# Nanobody mutations at a charged site on a DUF4258 protein

This site on a bacterial DUF4258 domain-containing protein posed a mixed chemical problem: arginines and a histidine lay alongside an acidic loop and a patch of aromatic and aliphatic side chains. A binder covering such a surface has to compensate charged groups for the water they lose while also fitting the nonpolar parts.

Target sequence: MVLRDQLDIRVHAAQRMLERNISVDDVLVVLNTGATIEEYPDDTPYPSRLTLGWVAERPVHVVWATAVTGRIVVITVYEPDSEEWDNTFRRRRT

Starting nanobody: QWQLVESGGGLVQAGGSLRLSCTASGFTFRDSGMGWYRQTAGNEREWVAWIDVDGDTYYADSVKGRFTISRDNAKNTVYLQMNSLKPEDTAVYYCAAKDPDRPGGPGKYYWGQGTPVTVSS

A model of the two together, with the target as the first chain:
């Protein structure tokens, strides 16, 4: 279970959250109840993951990593683009 | 279209310094993470350094303390200052860029064509 005091929200992610009216509590819901739909083991500087969840009726993608300290770094938060993602928001369009 | 052009490579004596530059065009530089990779013949590309959109910097263990990555958003340019160079640093150095809002590993990055660096003993 990810707790609020474990989150390190990058400035970029915080800016996206403000633009989309997504709170820290909304991010916690996505991380704790959502589905990790992609993993990026070779991402730089750390392996990262993409988790899909829902804020009310809105699909939300959270990109995050685990720091060596065990903290959860929130890299970005966005609403998936229907031109890039299918209607489930789990798979990329080809 | 996204374009990354590296420069500054060349031949240098061990213990010397080089500064690599990578100039970006065709995208919003401020919104991209940027970094450097290097590759020797017969091996996979190795991550060297990364600077994210927030300006935080990260380094592979093999270069910590010797290399410094920085960015100049006004010039759409990322730099790699390489000090105390060793023969083991000999490689082709590649600039890479990533939009943080379009996730993926290195297969989703934009890449330059590379600039060769040779460190002689």
């Amino acid at each position: 279970m990810v707790l609020r005091d474990q989150l390190d929200i990058r400035v970029h992610a915080a800016q996206r959250m403000l633009e989309r009216n997504i709170s820290v509590d909304d991010v916690l819901v996505v991380l704790n109840t959502g589905a990790t739909i992609e993993e990026y083991p070779d991402d730089t500087p750390y392996p990262s993951r993409l988790t899909l969840g829902w804020v009310a009726e809105r699909p939300v993608h959270v990109v995050w990593a685990t720091a060596v300290t065990g903290r959860i770094v929130v890299i970005t938060v966005y609403e998936p683009d229907s031109e890039e993602w299918d209607n489930t928001f789990r798979r990329r369009r080809t | 279209q996204w374009q990354l052009v590296e420069s500054g490579g060349g031949l240098v004596q061990a213990g010397g310094s080089l500064r690599l530059s990578c100039t970006a065009s065709g995208f919003t530089f401020r919104d991209s993470g940027m970094g450097w990779y290097r590759q020797t013949a017969g091996n996979e590309r190795e991550w060297v350094a990364w600077i994210d959109v927030d300006g935080d910097t990260y380094y592979a263990d093999s270069v910590k303390g010797r290399f410094t990555i920085s960015r100049d958003n006004a010039k759409n340019t990322v730099y790699l200052q390489m000090n105390s160079l060793k023969p083991e640093d000999t490689a082709v150095y590649y600039c890479a860029a990533k939009d943080p809002d379009r996730p993926g590993g290195p297969g989703k990055y934009y890449w330059g064509q590379g600039t060769p660096v040779t460190v002689s003993s």

All structures and changes in binding described here were predicted, not measured. Numbering is sequential along each chain and follows no antibody scheme. Each trial was made on, and compared with, the best design so far, called the template.

## Trial 1: D101M

Binder Asp101, in CDR3, formed a salt bridge with target Arg16 and hydrogen bonds with target His12 and Thr76. D101M appeared to impair predicted binding severely. No reliable pose emerged, but methionine offers neither a negative charge nor strong hydrogen bonding, so it probably could not sustain this network.

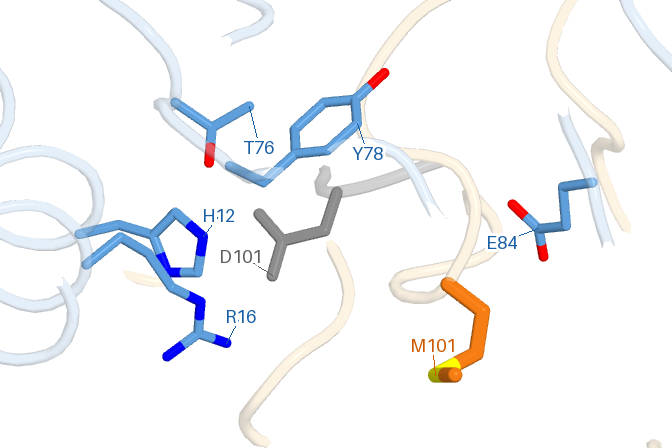
D101M laid onto the template's pose, with the old side chain gray, the new one orange, and target His12, Arg16, Thr76, Tyr78 and Glu84 blue. Only one of the repeated predictions is pictured each time, with dashes for its possible hydrogen bonds; the text counts only contacts that most of the models share.

## Trial 2: D54I

In CDR2, Asp54 paired with target Arg10, rested against Val11 and hydrogen-bonded to the target backbone at Val11 and His12. Judged against the template, the D54I variant's modelled hold was far looser. It could not be placed with confidence; isoleucine presumably left both the arginine and the backbone without a polar partner.

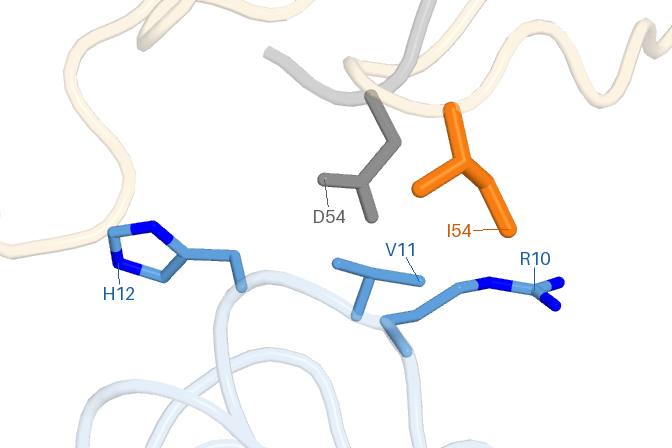
D54I with target Arg10, Val11 and His12.

## Trial 3: R102T

Arg102 of CDR3 made a salt bridge with target Glu84. Under R102T, computed binding was much worse. Threonine found no lasting contact, and binder Pro103 lost its packing against target Val63. The new side chain was probably too short to reach the glutamate.

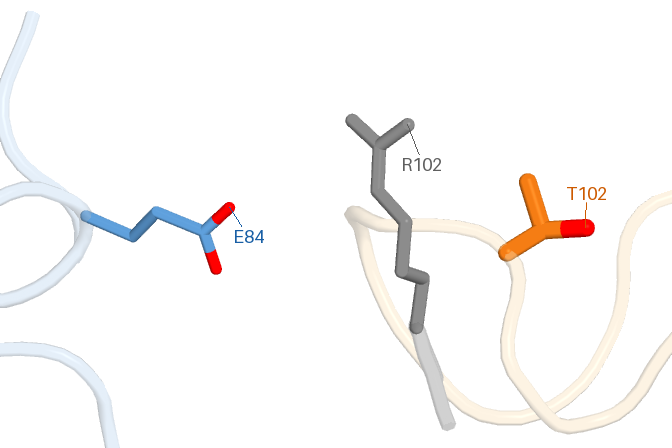
R102T with target Glu84.

## Trial 4: D54Y/K108Y

Binder Asp54 engaged target Arg10 and the adjoining backbone, while Lys108 in CDR3 sat near the like charge of target Arg92. D54Y/K108Y appeared to weaken predicted binding greatly. Tyr54 lay against Arg10 and Tyr108 against Arg92, but the polar bonds of position 54 vanished, and binder Asp101 lost its hydrogen bond to target Thr76. Removing the carboxylate was a plausible cause, although this trial did not separate the mutations.

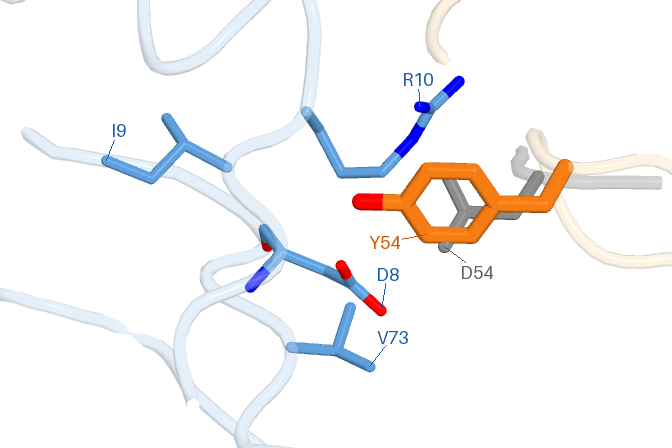
D54Y with target Asp8, Ile9, Arg10 and Val73, the old binder laid onto the new pose.

## Trial 5: D56E

Asp56 in CDR2 packed against target Arg10 and formed a salt bridge with it. Compared with the template, the D56E variant had a firmer predicted hold, and it became the new template. Glu56 kept the packing without the salt bridge, while binder Asp54 gained packing against Arg10. The longer side chain may have let the arginine settle differently, though the contacts did not clearly explain the gain.

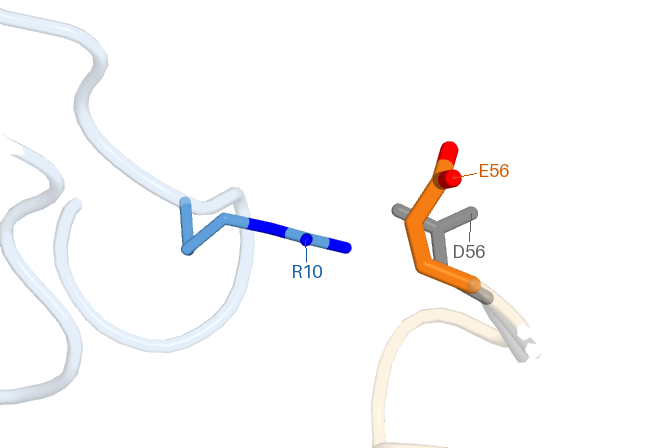
D56E with target Arg10.

## Trial 6: K108Y

Binder Lys108 still faced the positive charge of target Arg92. Under K108Y alone, modelled binding was worse. Tyrosine packed against Arg92 and hydrogen-bonded to it, but in CDR2, Asp54 lost its salt bridge and packing with target Arg10, and Val53 came away from target His12. The local gain seemed to be outweighed by losses elsewhere.

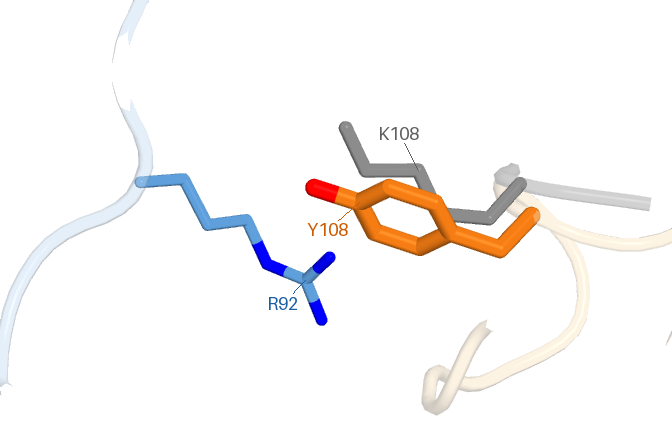
K108Y with target Arg92.

## Trial 7: P103M

Pro103 in CDR3 nestled among target Tyr40, Leu50, Val63 and Tyr78, its backbone hydrogen-bonded to target Arg92. P103M was predicted to impair binding severely. The variant had no trustworthy pose. Methionine is also nonpolar, which suggested that proline's compact shape or its restraint of the backbone mattered here.

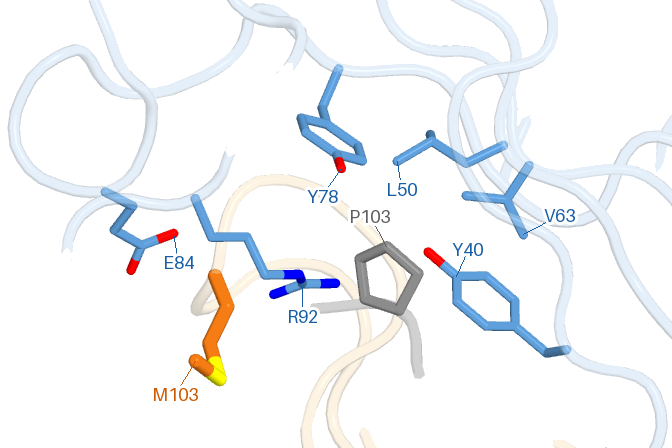
P103M laid onto the template's pose, with target Tyr40, Leu50, Val63, Tyr78, Glu84 and Arg92.

## Trial 8: P106W/K108Y

In CDR3, Pro106 rested on target Asp42 and Lys108 lay near target Arg92. Judged against the template, the P106W/K108Y variant's computed hold was firmer, and both mutations were carried forward. Trp106 kept the packing and added a hydrogen bond to the Asp42 backbone, while Tyr108 again packed and hydrogen-bonded with Arg92. Binder Lys98 lost its salt bridge to target Asp43.

Since K108Y alone had fared worse on the same template, the benefit pointed to Trp106, by itself or in concert with Tyr108. Unlike proline, tryptophan supplies a broad face and a hydrogen-bond donor, which probably suited the acidic loop.

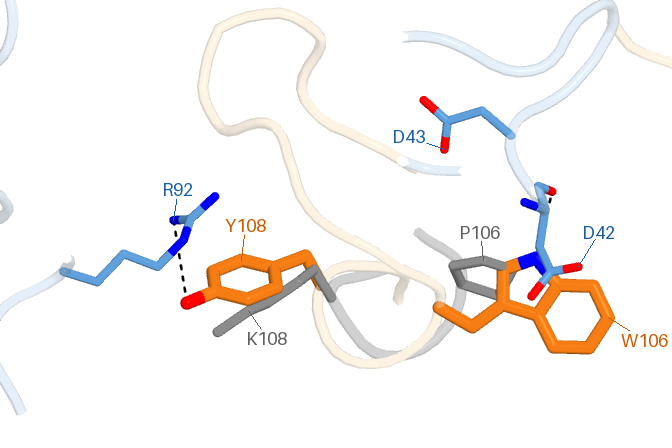
P106W/K108Y with target Asp42, Asp43 and Arg92.

## Trial 9: R102H

Binder Arg102 was still paired with target Glu84. Under R102H, predicted binding was essentially unaffected, and the template kept arginine. Histidine hydrogen-bonded to Glu84. Together with the threonine result, this suggested that reaching the glutamate with a polar group mattered more than forming a salt bridge.

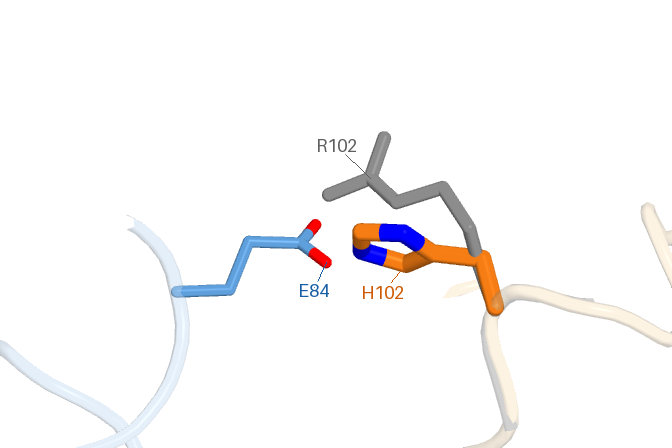
R102H with target Glu84.

## Trial 10: T28A/M34S

Neither Thr28 nor Met34, both in CDR1, touched the target consistently. T28A/M34S appeared to improve modelled binding, and this variant became the template. The new residues made no stable contact either, and binder Tyr37 lost its hydrogen bond to target Thr44. The contacts did not explain the result; an indirect effect of either mutation on loop shape was possible.

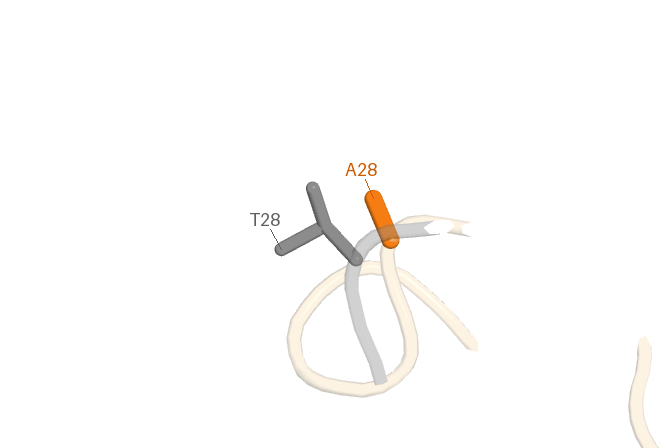
T28A, with no target residue close enough to draw.

## Trial 11: W50T/P100Q

Trp50 in CDR2 only grazed target Thr44, and Pro100 in CDR3 leaned on target His12. Relative to the template, the W50T/P100Q variant's predicted hold was much looser. Thr50 hydrogen-bonded to Thr44 and Gln100 stayed against His12, but binder Asp101 no longer packed against that histidine. Losing tryptophan's bulk or proline's stiffness may have cost more than the added polar contacts returned.

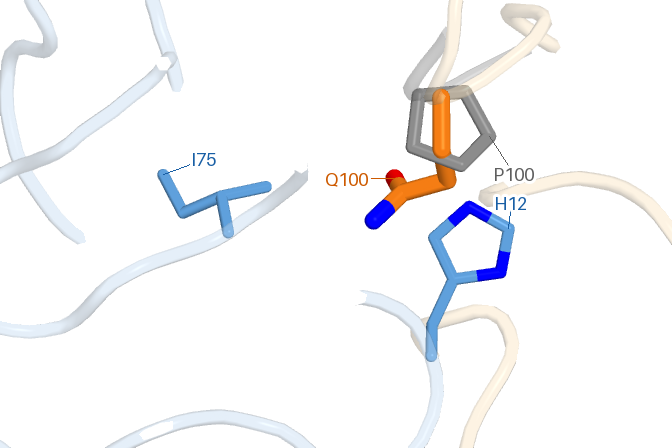
P100Q with target His12 and Ile75.

## Trial 12: G104L/G105F

In CDR3, Gly104 brushed target Tyr40, Asp43 and Arg92, and Gly105 just reached Tyr40. Under G104L/G105F, computed binding was far worse. No dependable pose was found. Large side chains may have lacked room, or the loop may have needed backbone angles that glycine adopts most easily.

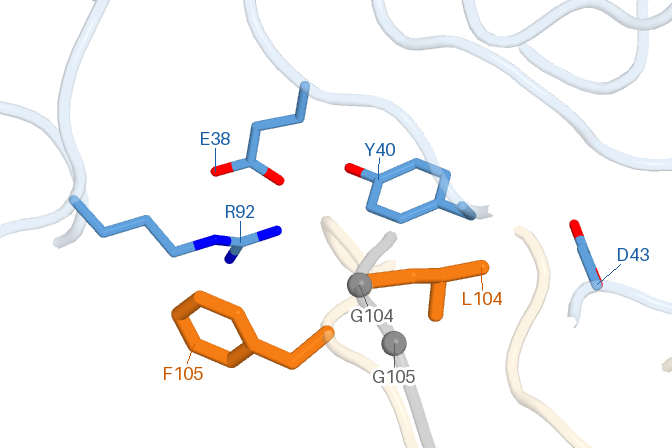
G104L/G105F with target Glu38, Tyr40, Asp43 and Arg92.

## Trial 13: G104V/Y108W

Binder Gly104 lightly touched target Tyr40, Asp43 and Arg92, while binder Tyr108 packed and hydrogen-bonded with that arginine. G104V/Y108W appeared to impair predicted binding greatly. The variant's placement was uncertain. A need for glycine at position 104 would fit this trial and the previous one, but loss of the tyrosine hydroxyl could also have contributed.

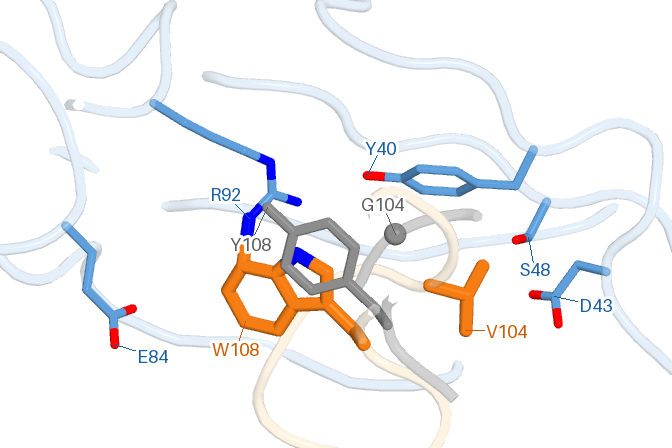
G104V/Y108W with target Tyr40, Asp43, Ser48, Glu84 and Arg92.

## Trial 14: W50N/Y58V

In CDR2, Trp50 skimmed target Thr44 and Tyr58 lay against target Pro45. Judged against the template, the W50N/Y58V variant's modelled hold was far looser. Asn50 nevertheless touched both target residues and hydrogen-bonded to Thr44, Val58 still met Pro45, and salt bridges re-formed elsewhere. Binder Asp101 again lost its packing against target His12. The contacts gave no clear explanation, though the aromatic rings may have supported the shape of the binding face.

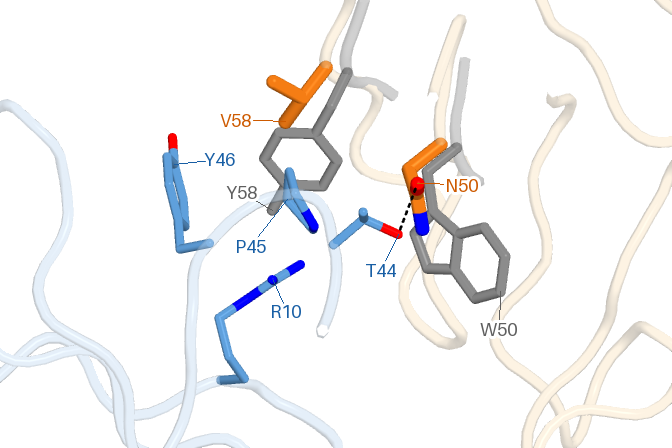
W50N/Y58V with target Arg10, Thr44, Pro45 and Tyr46.

## Trial 15: D54L

Binder Asp54 now packed against target Arg10, Val11 and His12, retaining its salt bridge and backbone hydrogen bonds. Under D54L, predicted binding was much worse. Leucine touched Val11 and His12 but made none of the polar bonds, and binder Glu56 and Tyr58 bonded to Arg10 instead. Because leucine roughly resembles aspartate in shape, the missing carboxylate was the likely cause.

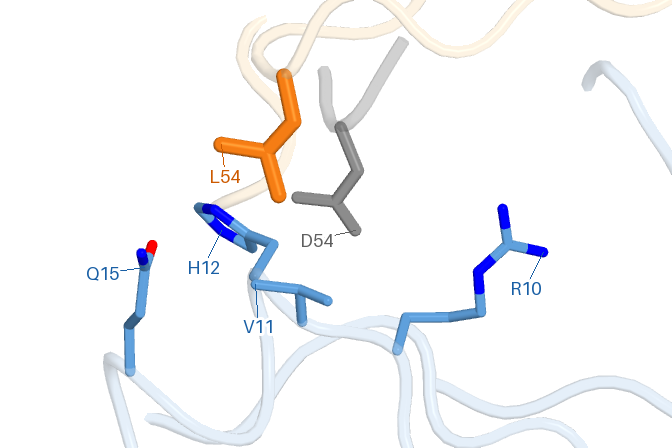
D54L with target Arg10, Val11, His12 and Gln15.

## Trial 16: D54H

A polar ring replaced the same binder aspartate, the partner of target Arg10, Val11 and His12. D54H appeared to weaken computed binding sharply. Histidine touched Val11 and hydrogen-bonded to the His12 backbone, but lacked the salt bridge and the bond to the Val11 backbone. Partial hydrogen bonding without a negative charge seemed insufficient.

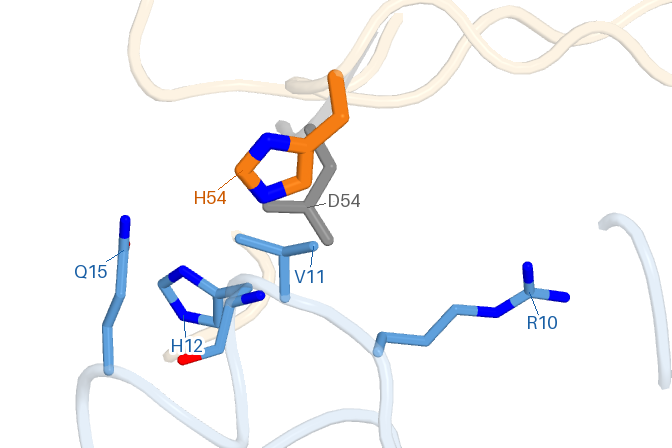
D54H with target Arg10, Val11, His12 and Gln15.

## Trial 17: D101E/G105S

Binder Asp101 linked target His12, Arg16 and Thr76, while binder Gly105 grazed target Tyr40. Compared with the template, the D101E/G105S variant had a far looser predicted hold. Glu101 kept the hydrogen bonds, but its salt bridge moved from Arg16 to target Arg20; Ser105 remained in marginal contact. The longer acid may have misplaced the charge, or serine may have strained the loop.

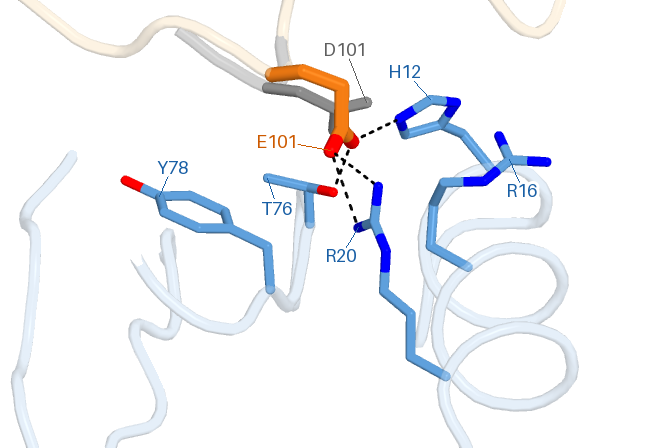
D101E with target His12, Arg16, Arg20, Thr76 and Tyr78.

## Trial 18: D101N

Binder Asp101, salt-bridged to target Arg16 and hydrogen-bonded to target His12 and Thr76, was exchanged for its neutral amide. Under D101N, modelled binding was far worse. Asparagine made only glancing contact with target Arg16 and Tyr78. With size almost unchanged, the result suggested that the network depended on the charged carboxylate.

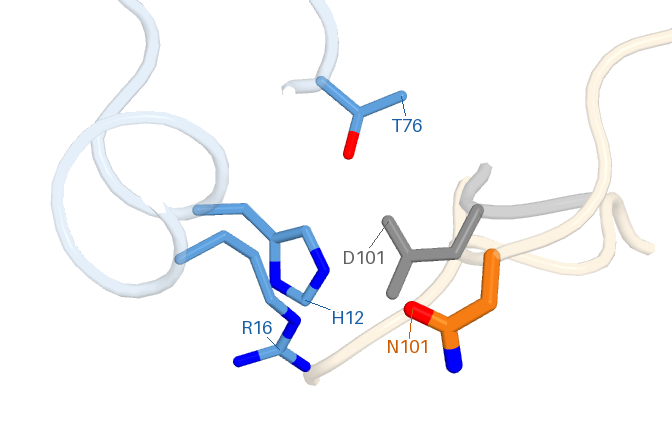
D101N with target His12, Arg16 and Thr76.

## Trial 19: D54F/P103T

Binder Asp54 held target Arg10, Val11 and His12, and binder Pro103 sat among target Tyr40, Leu50, Val63 and Tyr78. D54F/P103T was predicted to impair binding severely. No convincing pose was obtained. Other single mutations at each position had fared badly, so losing either the acid or the proline might have been enough.

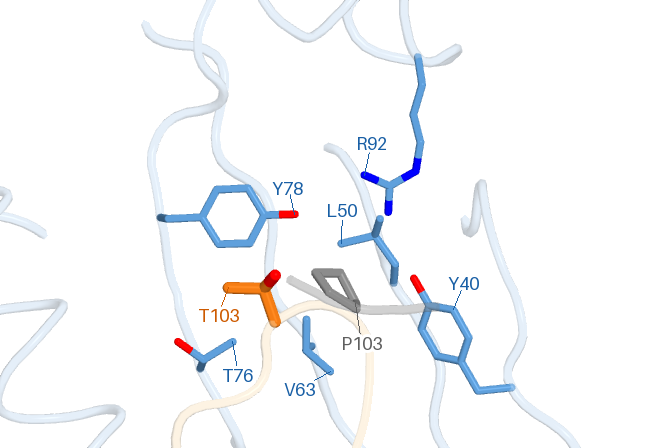
P103T with target Tyr40, Leu50, Val63, Thr76, Tyr78 and Arg92.

## The resulting design

The best design was the template from trial 10, which carried T28A/M34S/D56E/P106W/K108Y. Its predicted binding was far better than that of the starting nanobody, and its interface was modelled with confidence.

Final sequence: QWQLVESGGGLVQAGGSLRLSCTASGFAFRDSGSGWYRQTAGNEREWVAWIDVDGETYYADSVKGRFTISRDNAKNTVYLQMNSLKPEDTAVYYCAAKDPDRPGGWGYYYWGQGTPVTVSS

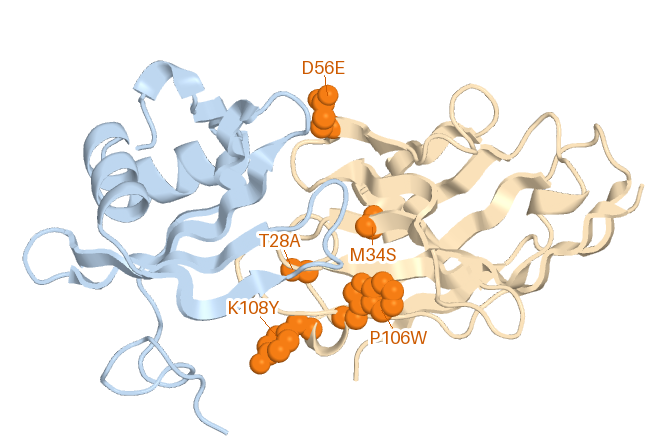
The whole final complex, with the target pale blue, the binder pale orange and the side chains that differ from the start as orange spheres.

## What this target wants from a binder

The predictions favored two short acids on the binder: Asp54 against target Arg10 and the Val11–His12 backbone, and Asp101 among target His12, Arg16 and Thr76. They also favored compact Pro103 on the target's nonpolar patch, and a donor at binder position 102, arginine or histidine, able to reach target Glu84.

Predicted gains came around this core: glutamate at binder position 56, Trp106 on the target's acidic loop together with Tyr108, and the CDR1 pair Ala28 and Ser34, whose benefit remained unexplained.

The models argued against neutralizing either core aspartate or replacing Pro103. On the weaker evidence of paired mutations, they also discouraged replacing binder Gly104, Gly105, Pro100, Trp50 or Tyr58, or lengthening Asp101. Added contacts were a poor guide to predicted binding whenever those of the two aspartates slipped.